# Notebook: a nanobody on the strand face of an SsgA family regulator

A tryptophan on a β-strand, flanked by prolines, is the landmark of this binding site. It belongs to the target, an SsgA family sporulation and cell division regulator from Actinomycetota; the chain used may be one domain of it. The binder is a nanobody. The structures were modelled, and every call on binding rests on a computed estimate of the interface, not on a measurement, so whether any design really binds is unknown.

Target sequence: MPTIVTTEMNLKLVLTAERSVTVLALFDYAAHEPFSVRATFRTSEGDVNWVFARDLLAEGLRKPVGDGDIAVWPSKNASGDIFCLSLSSPSGQALMEAPREQIEEFLMRTYTVVPAGSESGMIDIDGLIDRLLSDGGPATL

Starting binder: QVQLVESGGALVQPGGSLRLSCAASGFTSDDSLMRWYRQAPGKEREWVAGMTLDQSYISYEDSVKGRFTISRDDARNTVYLQMNSLKPEDTAVYYCNVISPEMYWGQGTQVTVSS

The two are predicted to dock like this:
């Protein structure tokens, strides 16, 4: 059984109403971290990583959701149906547009590997405890 | 440059109604998101409602569903929050918020629900 689902996407980083730039993003899902999706955004200054609740992204395909640092919502632009991500940090805020179909396909693949409601059965609690106790490095949770 | 001005906050009795307005200028993005937040004394600011610019997608925080309605006057770029069946727990400063593409906040309007 594959333990990781991954896809690459070209996103638009919206700078103004009339200007955007393309950002390459890598989306990852691991079955042993079944509630989370990682996105890696490649910038000229290095990779920027964000972690999302998988269910947050799924709800964002249907309606505006999110609070705090992350907001996601469905929309449309000249290219068709899109998925909007607004990411905020102390250093700034970014609005990105993803092709809606690619987000849907990625999430469908993750739900094929770990269905909604089956997430708790995928967590290896004993293995997680061993990793937290054994080498002093931070767990990837 | 986006500017947001809220109005309509007042003192009302429990069970009363208010309509808040947010005059928004300077945004034109089709993928804009318009939101209401509130902050009660001693609490963190919390999301209340959100709406896409064309009003096709709307969402509410659970405790306000059925009592609050977000809407927009297309002609005037004015966002409303109709608040019905107000409770003391709704007492807060209410903020208009817009993403277009940057995030902008209004200065807030005080709503007080007290007998």
């Amino acid at each position: 059984m594959p333990t990781i689902v991954t896809t690459e996407m070209n996103l638009k980083l919206v700078l103004t109403a009339e200007r955007s730039v393309t950002v390459l993003a890598l989306f990852d899902y691991a079955a042993h971290e079944p509630f989370s999706v990682r996105a890696t955004f490649r910038t000229s200054e290095g990779d920027v990583n964000w972690v999302f609740a998988r269910d947050l992204l799924a709800e964002g395909l249907r309606k505006p959701v999110g609070d705090g640092d992350i907001a996601v919502w469905p929309s449309k632009n000249a290219s068709g149906d899109i998925f909007c991500l607004s990411l905020s940090s102390p250093s700034g805020q970014a609005l990105m547009e993803a092709p809606r179909e690619q987000i849907e396909e990625f999430l469908m693949r993750t739900y094929t590997v770990v269905p909604a409601g089956s997430e708790s059965g995928m967590i290896d609690i004993d293995g997680l405890i061993d990793r937290l106790l054994s080498d002093g490095g931070p767990a990837t949770l | 440059q986006v500017q947001l001005v809220e109005s309509g906050g007042a003192l009302v009795q429990p069970g009363g109604s208010l309509r808040l307005s947010c005059a928004a200028s300077g945004f034109t993005s089709d993928d804009s998101l318009m939101r209401w937040y509130r902050q009660a004394p001693g609490k963190e600011r919390e999301w209340v409602a959100g709406m896409t610019l064309d009003q096709s997608y709307i969402s509410y925080e659970d405790s306000v569903k059925g009592r609050f309605t977000i809407s927009r006057d297309d002609a005037r770029n004015t966002v409303y929050l109709q608040m019905n069946s107000l409770k003391p727990e709704d007492t807060a400063v209410y903020y208009c918020n817009v993403i277009s593409p940057e995030m902008y906040w209004g200065q807030g309007t005080q709503v007080t629900v007290s007998s």

Residues are numbered sequentially along each chain, not by an antibody scheme. The tryptophan is target W73. Around it lie target P64 and P74, the basic residues R62, K63 and R100, and a neighboring patch with V14, L15, Q93, L95 and the acidic E97.

In the starting model, binder L33 (CDR1) packed on P64 and W73, and Y57 (CDR2) on R62, P64 and P74. Binder S59 (CDR2) lay on K63 and P64, its side chain hydrogen-bonded to the P64 backbone. In CDR3, I99 packed on W73 and S86, P101 on V14 and L95. Each round changed the current lead, and a change was carried forward only if the prediction improved.

## Round 1: S100T and E102G

Both substitutions fell in CDR3. Binder S100 had no steady target contact, and E102 only brushed Q93. The double variant S100T, E102G behaved as an improved binder in the prediction and became the current lead. T100 now lightly touched Q93 and L95, while the backbone of G102 hydrogen-bonded to Q93. P101 gave up its own backbone bond to Q93 but gained packing on L15. Glycine's lack of a side chain may have helped the backbone approach Q93, though the two changes were not separated.

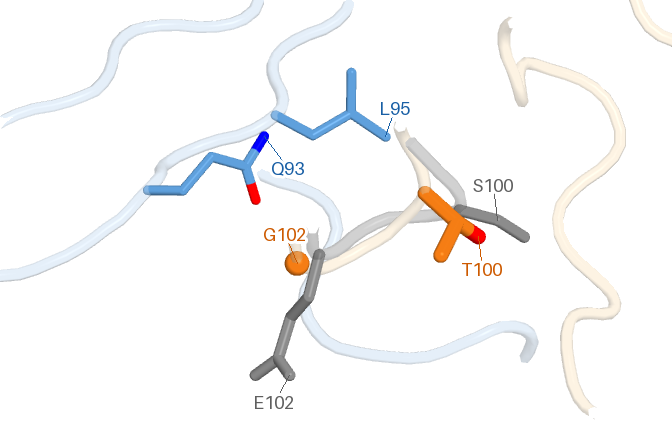
Close-up of S100T and E102G, with the old side chains in gray, the new ones in orange, and target residues Q93 and L95 in blue. The close-ups each come from a single predicted structure, whose polar contacts are dashed; the text counts only contacts that most of the models share.

## Round 2: D30Y and S59G

D30 in CDR1 only grazed target S75. S59 in CDR2 packed on K63 and P64 and held the P64 backbone through its side chain. Following D30Y and S59G, the complex with the target was predicted to be much less stable, so the lead stood. The model settled on no reliable placement, leaving no new contacts to read. Glycine cannot supply the side-chain hydrogen bond that serine made, which may have contributed, but the pair leaves the blame unassigned.

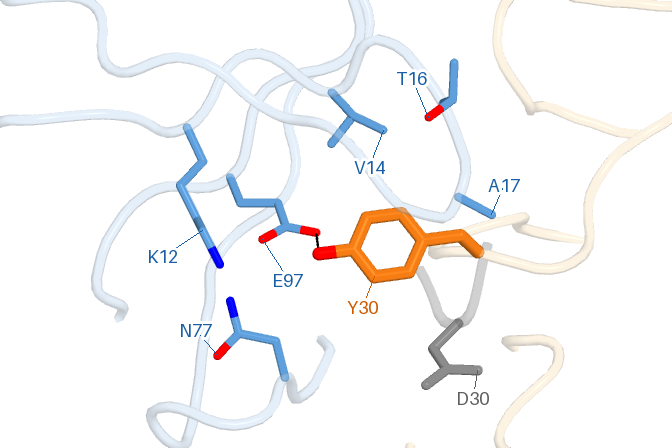
Close-up of D30Y with target residues K12, V14, T16, A17, N77 and E97.

## Round 3: Y57G

In the lead, binder Y57 packed on P64 and P74 and hydrogen-bonded to R100. In the Y57G variant, predicted recognition of the target was far poorer, and Y57 was kept. No dependable pose emerged. The likely reason is the loss of the aromatic side chain that had covered the two prolines.

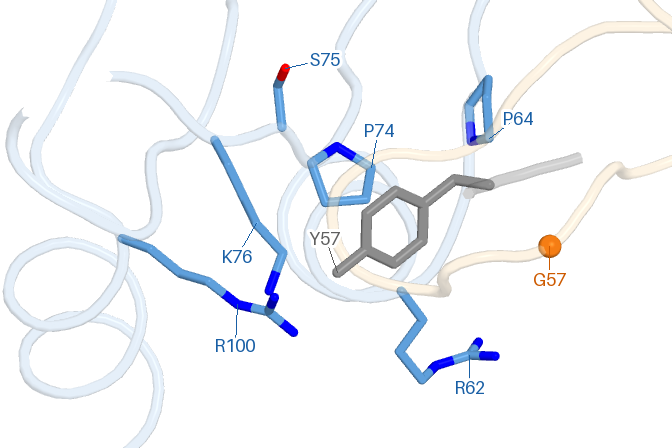
Close-up of Y57G, laid onto the earlier design's pose, with target residues R62, P64, P74, S75, K76 and R100.

## Round 4: L33R and S59W

L33 packed on target P64 and W73; S59 packed on K63 and P64 and bonded to the P64 backbone. For the variant carrying L33R and S59W, the interface with the target was predicted to bind much worse, and neither change was kept. Again the model gave no trustworthy pose. A charged arginine is a poor replacement for a greasy leucine against proline and tryptophan, which may be part of the story; the share due to S59W is unknown.

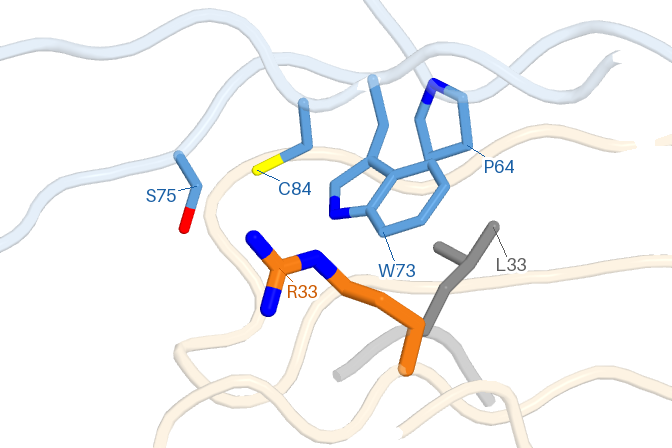
Close-up of L33R, laid onto the earlier design's pose, with target residues P64, W73, S75 and C84.

## Round 5: Y57R

This substitution again replaced Y57, with its packing on P64 and P74 and its hydrogen bond to R100. Relative to the current lead, Y57R probably bound far worse, according to the prediction, and was dropped. The binder took up a different pose, in which R57 formed salt bridges with target D55 and E59 and packed on L56 and V65. The original site is rich in positive charge, with R62, K63 and R100 close by, so an arginine was probably unwelcome there.

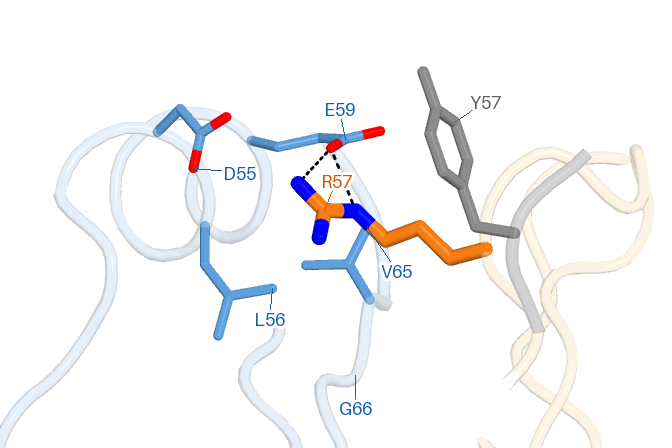
Close-up of Y57R, with the old binder laid onto the new pose, and target residues D55, L56, E59, V65 and G66.

## Round 6: T100A and G102D

T100 lightly touched Q93 and L95, and the G102 backbone hydrogen-bonded to Q93. With T100A and G102D together, the complex was predicted to form far less readily, so the lead kept T100 and G102. A100 had no steady contact, D102 merely grazed Q93 without the backbone bond, and P101 lost its packing on L15. Losing the hydrogen bond to Q93 is a plausible cause, although the two changes were tested only as a pair.

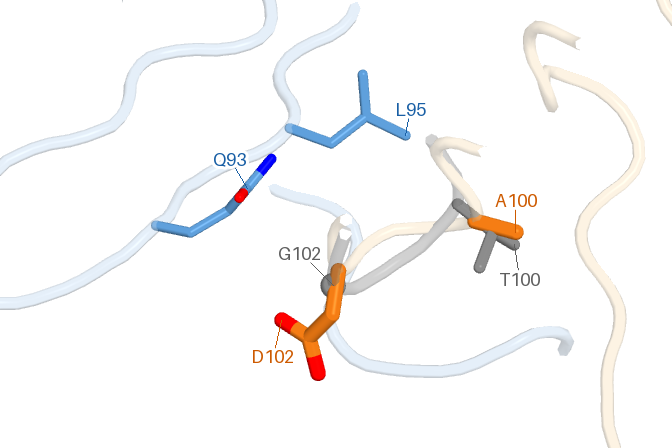
Close-up of T100A and G102D with target residues Q93 and L95.

## Round 7: D31S

D31 in CDR1 made a backbone hydrogen bond to W73 and packed on C84 and E97, leaving its negative charge close to that of E97. Variant D31S behaved as an improved binder by prediction and became the current lead. S31 kept the backbone bond to W73 and gained a hydrogen bond to E97, while binder Y37 lost one to D67. Relief of the repulsion between two acids is the likely reason.

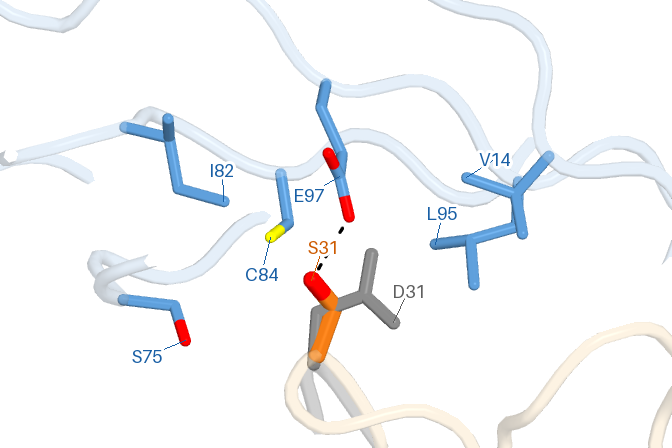
Close-up of D31S with target residues V14, S75, I82, C84, L95 and E97.

## Round 8: D30T

D30 touched S75 and K76 only lightly. Following D30T, the modelled complex with the target was about equally stable, and the lead was left unchanged. T30 made the same light contacts, and Y37 regained its hydrogen bond to D67. The position seems too peripheral for the lost charge to matter much.

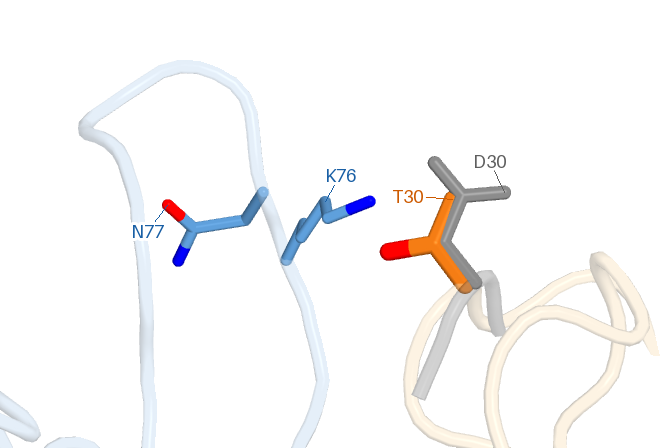
Close-up of D30T with target residues K76 and N77.

## Round 9: S59D

S59 still packed on K63 and P64 and bonded to the P64 backbone. In the S59D variant, recognition of the target was predicted to be poorer, so serine stayed. D59 formed a salt bridge with K63 and packed on it, but the contacts with P64 were gone; elsewhere, S31 packed on E97. The new charge pair apparently did not repay the loss of P64.

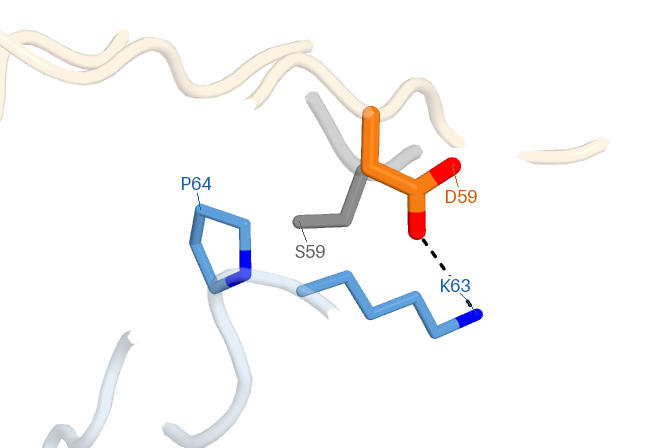
Close-up of S59D with target residues K63 and P64.

## Round 10: T28E

T28 in CDR1 made slight contact with target A17. For the T28E variant, the interface was predicted to bind about the same, and the change was not carried forward. E28 packed more fully on A17, but alanine offers a charged side chain no polar or ionic partner, which may be why nothing was gained.

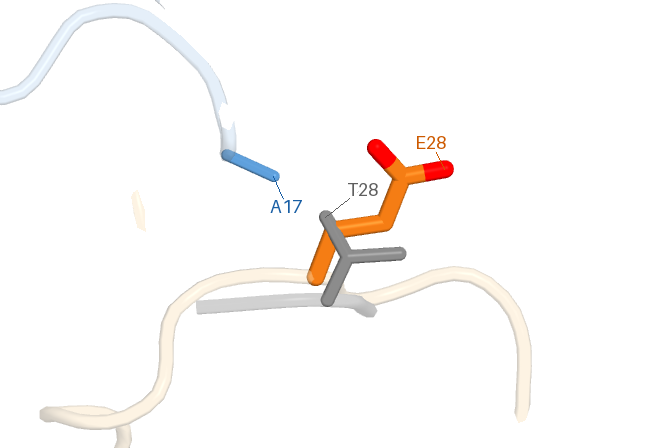
Close-up of T28E with target residue A17.

## Round 11: Y57F

Y57 packed on P64 and P74, with its hydrogen bond to R100. Relative to the current lead, Y57F probably bound about the same, on the computed evidence, and tyrosine was retained. F57 kept the packing on both prolines but lost the bond to R100. The aromatic ring therefore seems to matter more here than the hydroxyl.

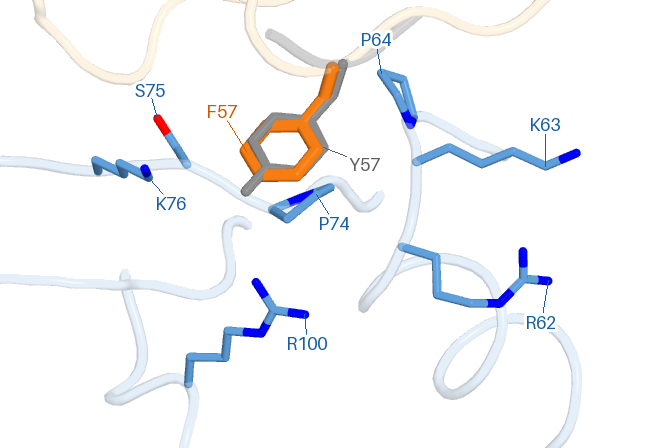
Close-up of Y57F with target residues R62, K63, P64, P74, S75, K76 and R100.

## Round 12: L33S and Y57L

L33 packed on P64 and W73; Y57 packed on P64 and P74 and bonded to R100. With L33S and Y57L combined, the complex was predicted to form far less readily, and both original residues stayed. No reliable pose was found. Small, polar serine offers W73 little hydrophobic surface, and leucine lacks an aromatic ring, but the model cannot say which loss weighed more.

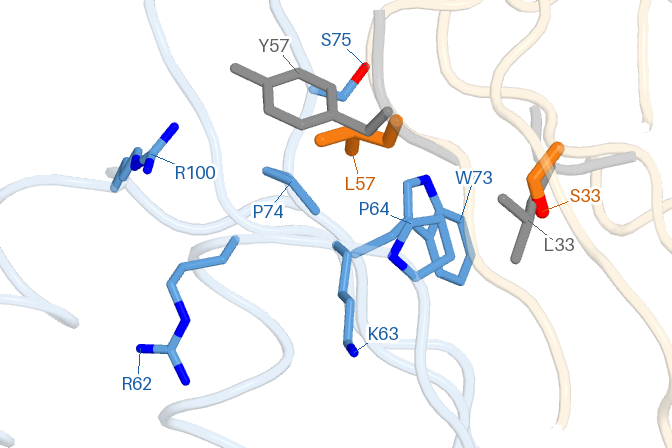
Close-up of L33S and Y57L, laid onto the earlier design's pose, with target residues R62, K63, P64, W73, P74, S75 and R100.

## Round 13: S29Y

S29 in CDR1 barely reached target L95. Variant S29Y behaved as an improved binder in the prediction and became the current lead. Y29 packed on V14, A17, L95 and E97 and hydrogen-bonded to E97. S31 exchanged its bond to E97 for bonds to S75 and the K76 backbone, and P101 let go of V14. A large aromatic side chain with a polar hydroxyl probably suits this mix of greasy and acidic surface.

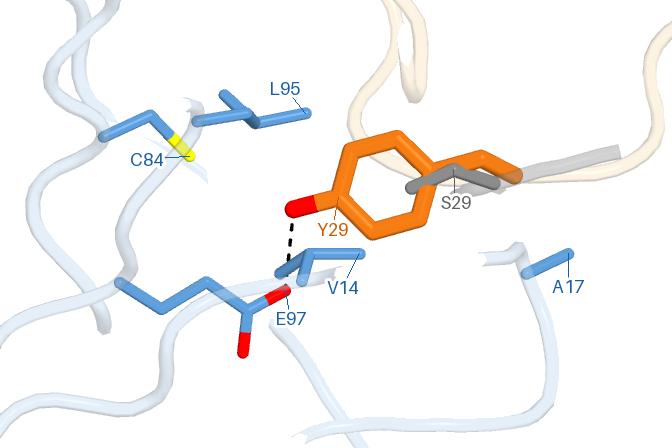
Close-up of S29Y with target residues V14, A17, C84, L95 and E97.

## Round 14: T52I and G102L

T52 in CDR2 lightly touched W73 and P74, and the G102 backbone held Q93. Following T52I and G102L, the complex was predicted to be much less stable, and the lead stood. I52 packed on P64, W73 and P74, and L102 packed on Q93 without the backbone bond. R35 gained a hydrogen bond to the G66 backbone, Y37 packed on D67, and Y57 on K63; Y29 lost A17, Y57 lost P74, and S59 lost K63. The missing bond to Q93 may have hurt, but these mixed contacts do not explain so large a drop.

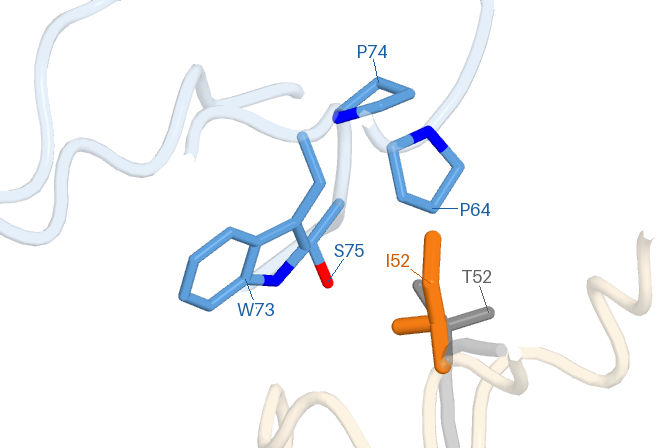
Close-up of T52I with target residues P64, W73, P74 and S75.

## Round 15: T100V and G102Q

T100 grazed Q93 and L95, and G102 kept its backbone bond to Q93. In the variant with T100V and G102Q, predicted recognition was poorer, so neither was adopted. V100 had no steady contact, while the Q102 side chain bonded to the L15 backbone. P101 and M103 both gained backbone bonds to Q93, and P101 packed on V14 but lost L15; I99 lost S86. With gains and losses this evenly matched, the contacts do not account for the result.

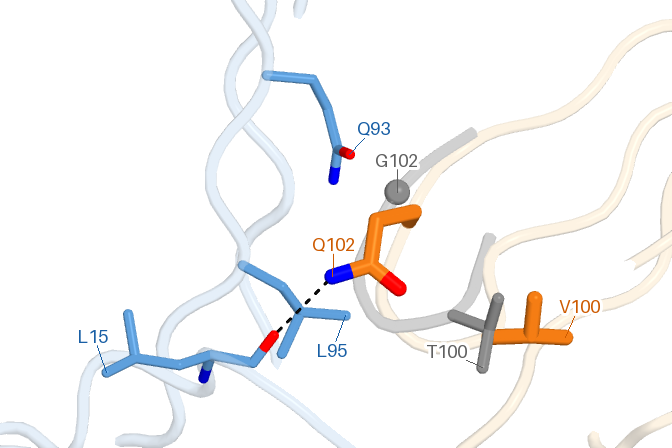
Close-up of T100V and G102Q with target residues L15, Q93 and L95.

## The final design

The overall best was the lead from S29Y, which also carried D31S, S100T and E102G. It was predicted to bind far better than the starting design, with a confidently modelled interface.

Final binder: QVQLVESGGALVQPGGSLRLSCAASGFTYDSSLMRWYRQAPGKEREWVAGMTLDQSYISYEDSVKGRFTISRDDARNTVYLQMNSLKPEDTAVYYCNVITPGMYWGQGTQVTVSS

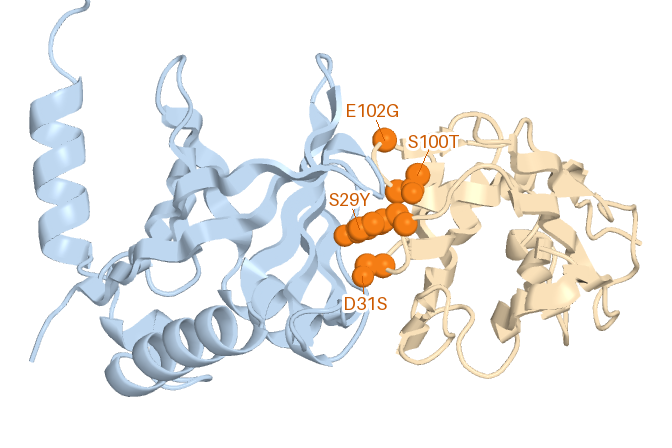
The whole final complex, with the target in pale blue, the binder in pale orange, and the side chains that differ from the start as orange spheres.

## What this target wants from a binder

The predictions favor an aromatic residue at binder position 57, over target P64 and P74. Phenylalanine served about as well as tyrosine, whereas glycine and arginine fared far worse, as did leucine in a paired test. Position 33 appears to want a hydrophobic side chain against P64 and W73; arginine and serine there both accompanied large losses, though always with a second change.

At position 59, serine is favored for its reach to P64, and a salt bridge to K63 was no substitute. Near E97, the predictions favor tyrosine at 29 and uncharged serine at 31, and advise against an acid at 31. Glycine at 102 appears in the best design, with its backbone bonded to Q93; aspartate, leucine and glutamine all did worse, but each came with another change, so that preference remains provisional. Positions 28 and 30 look tolerant of the single changes tried, and offer little to gain from them.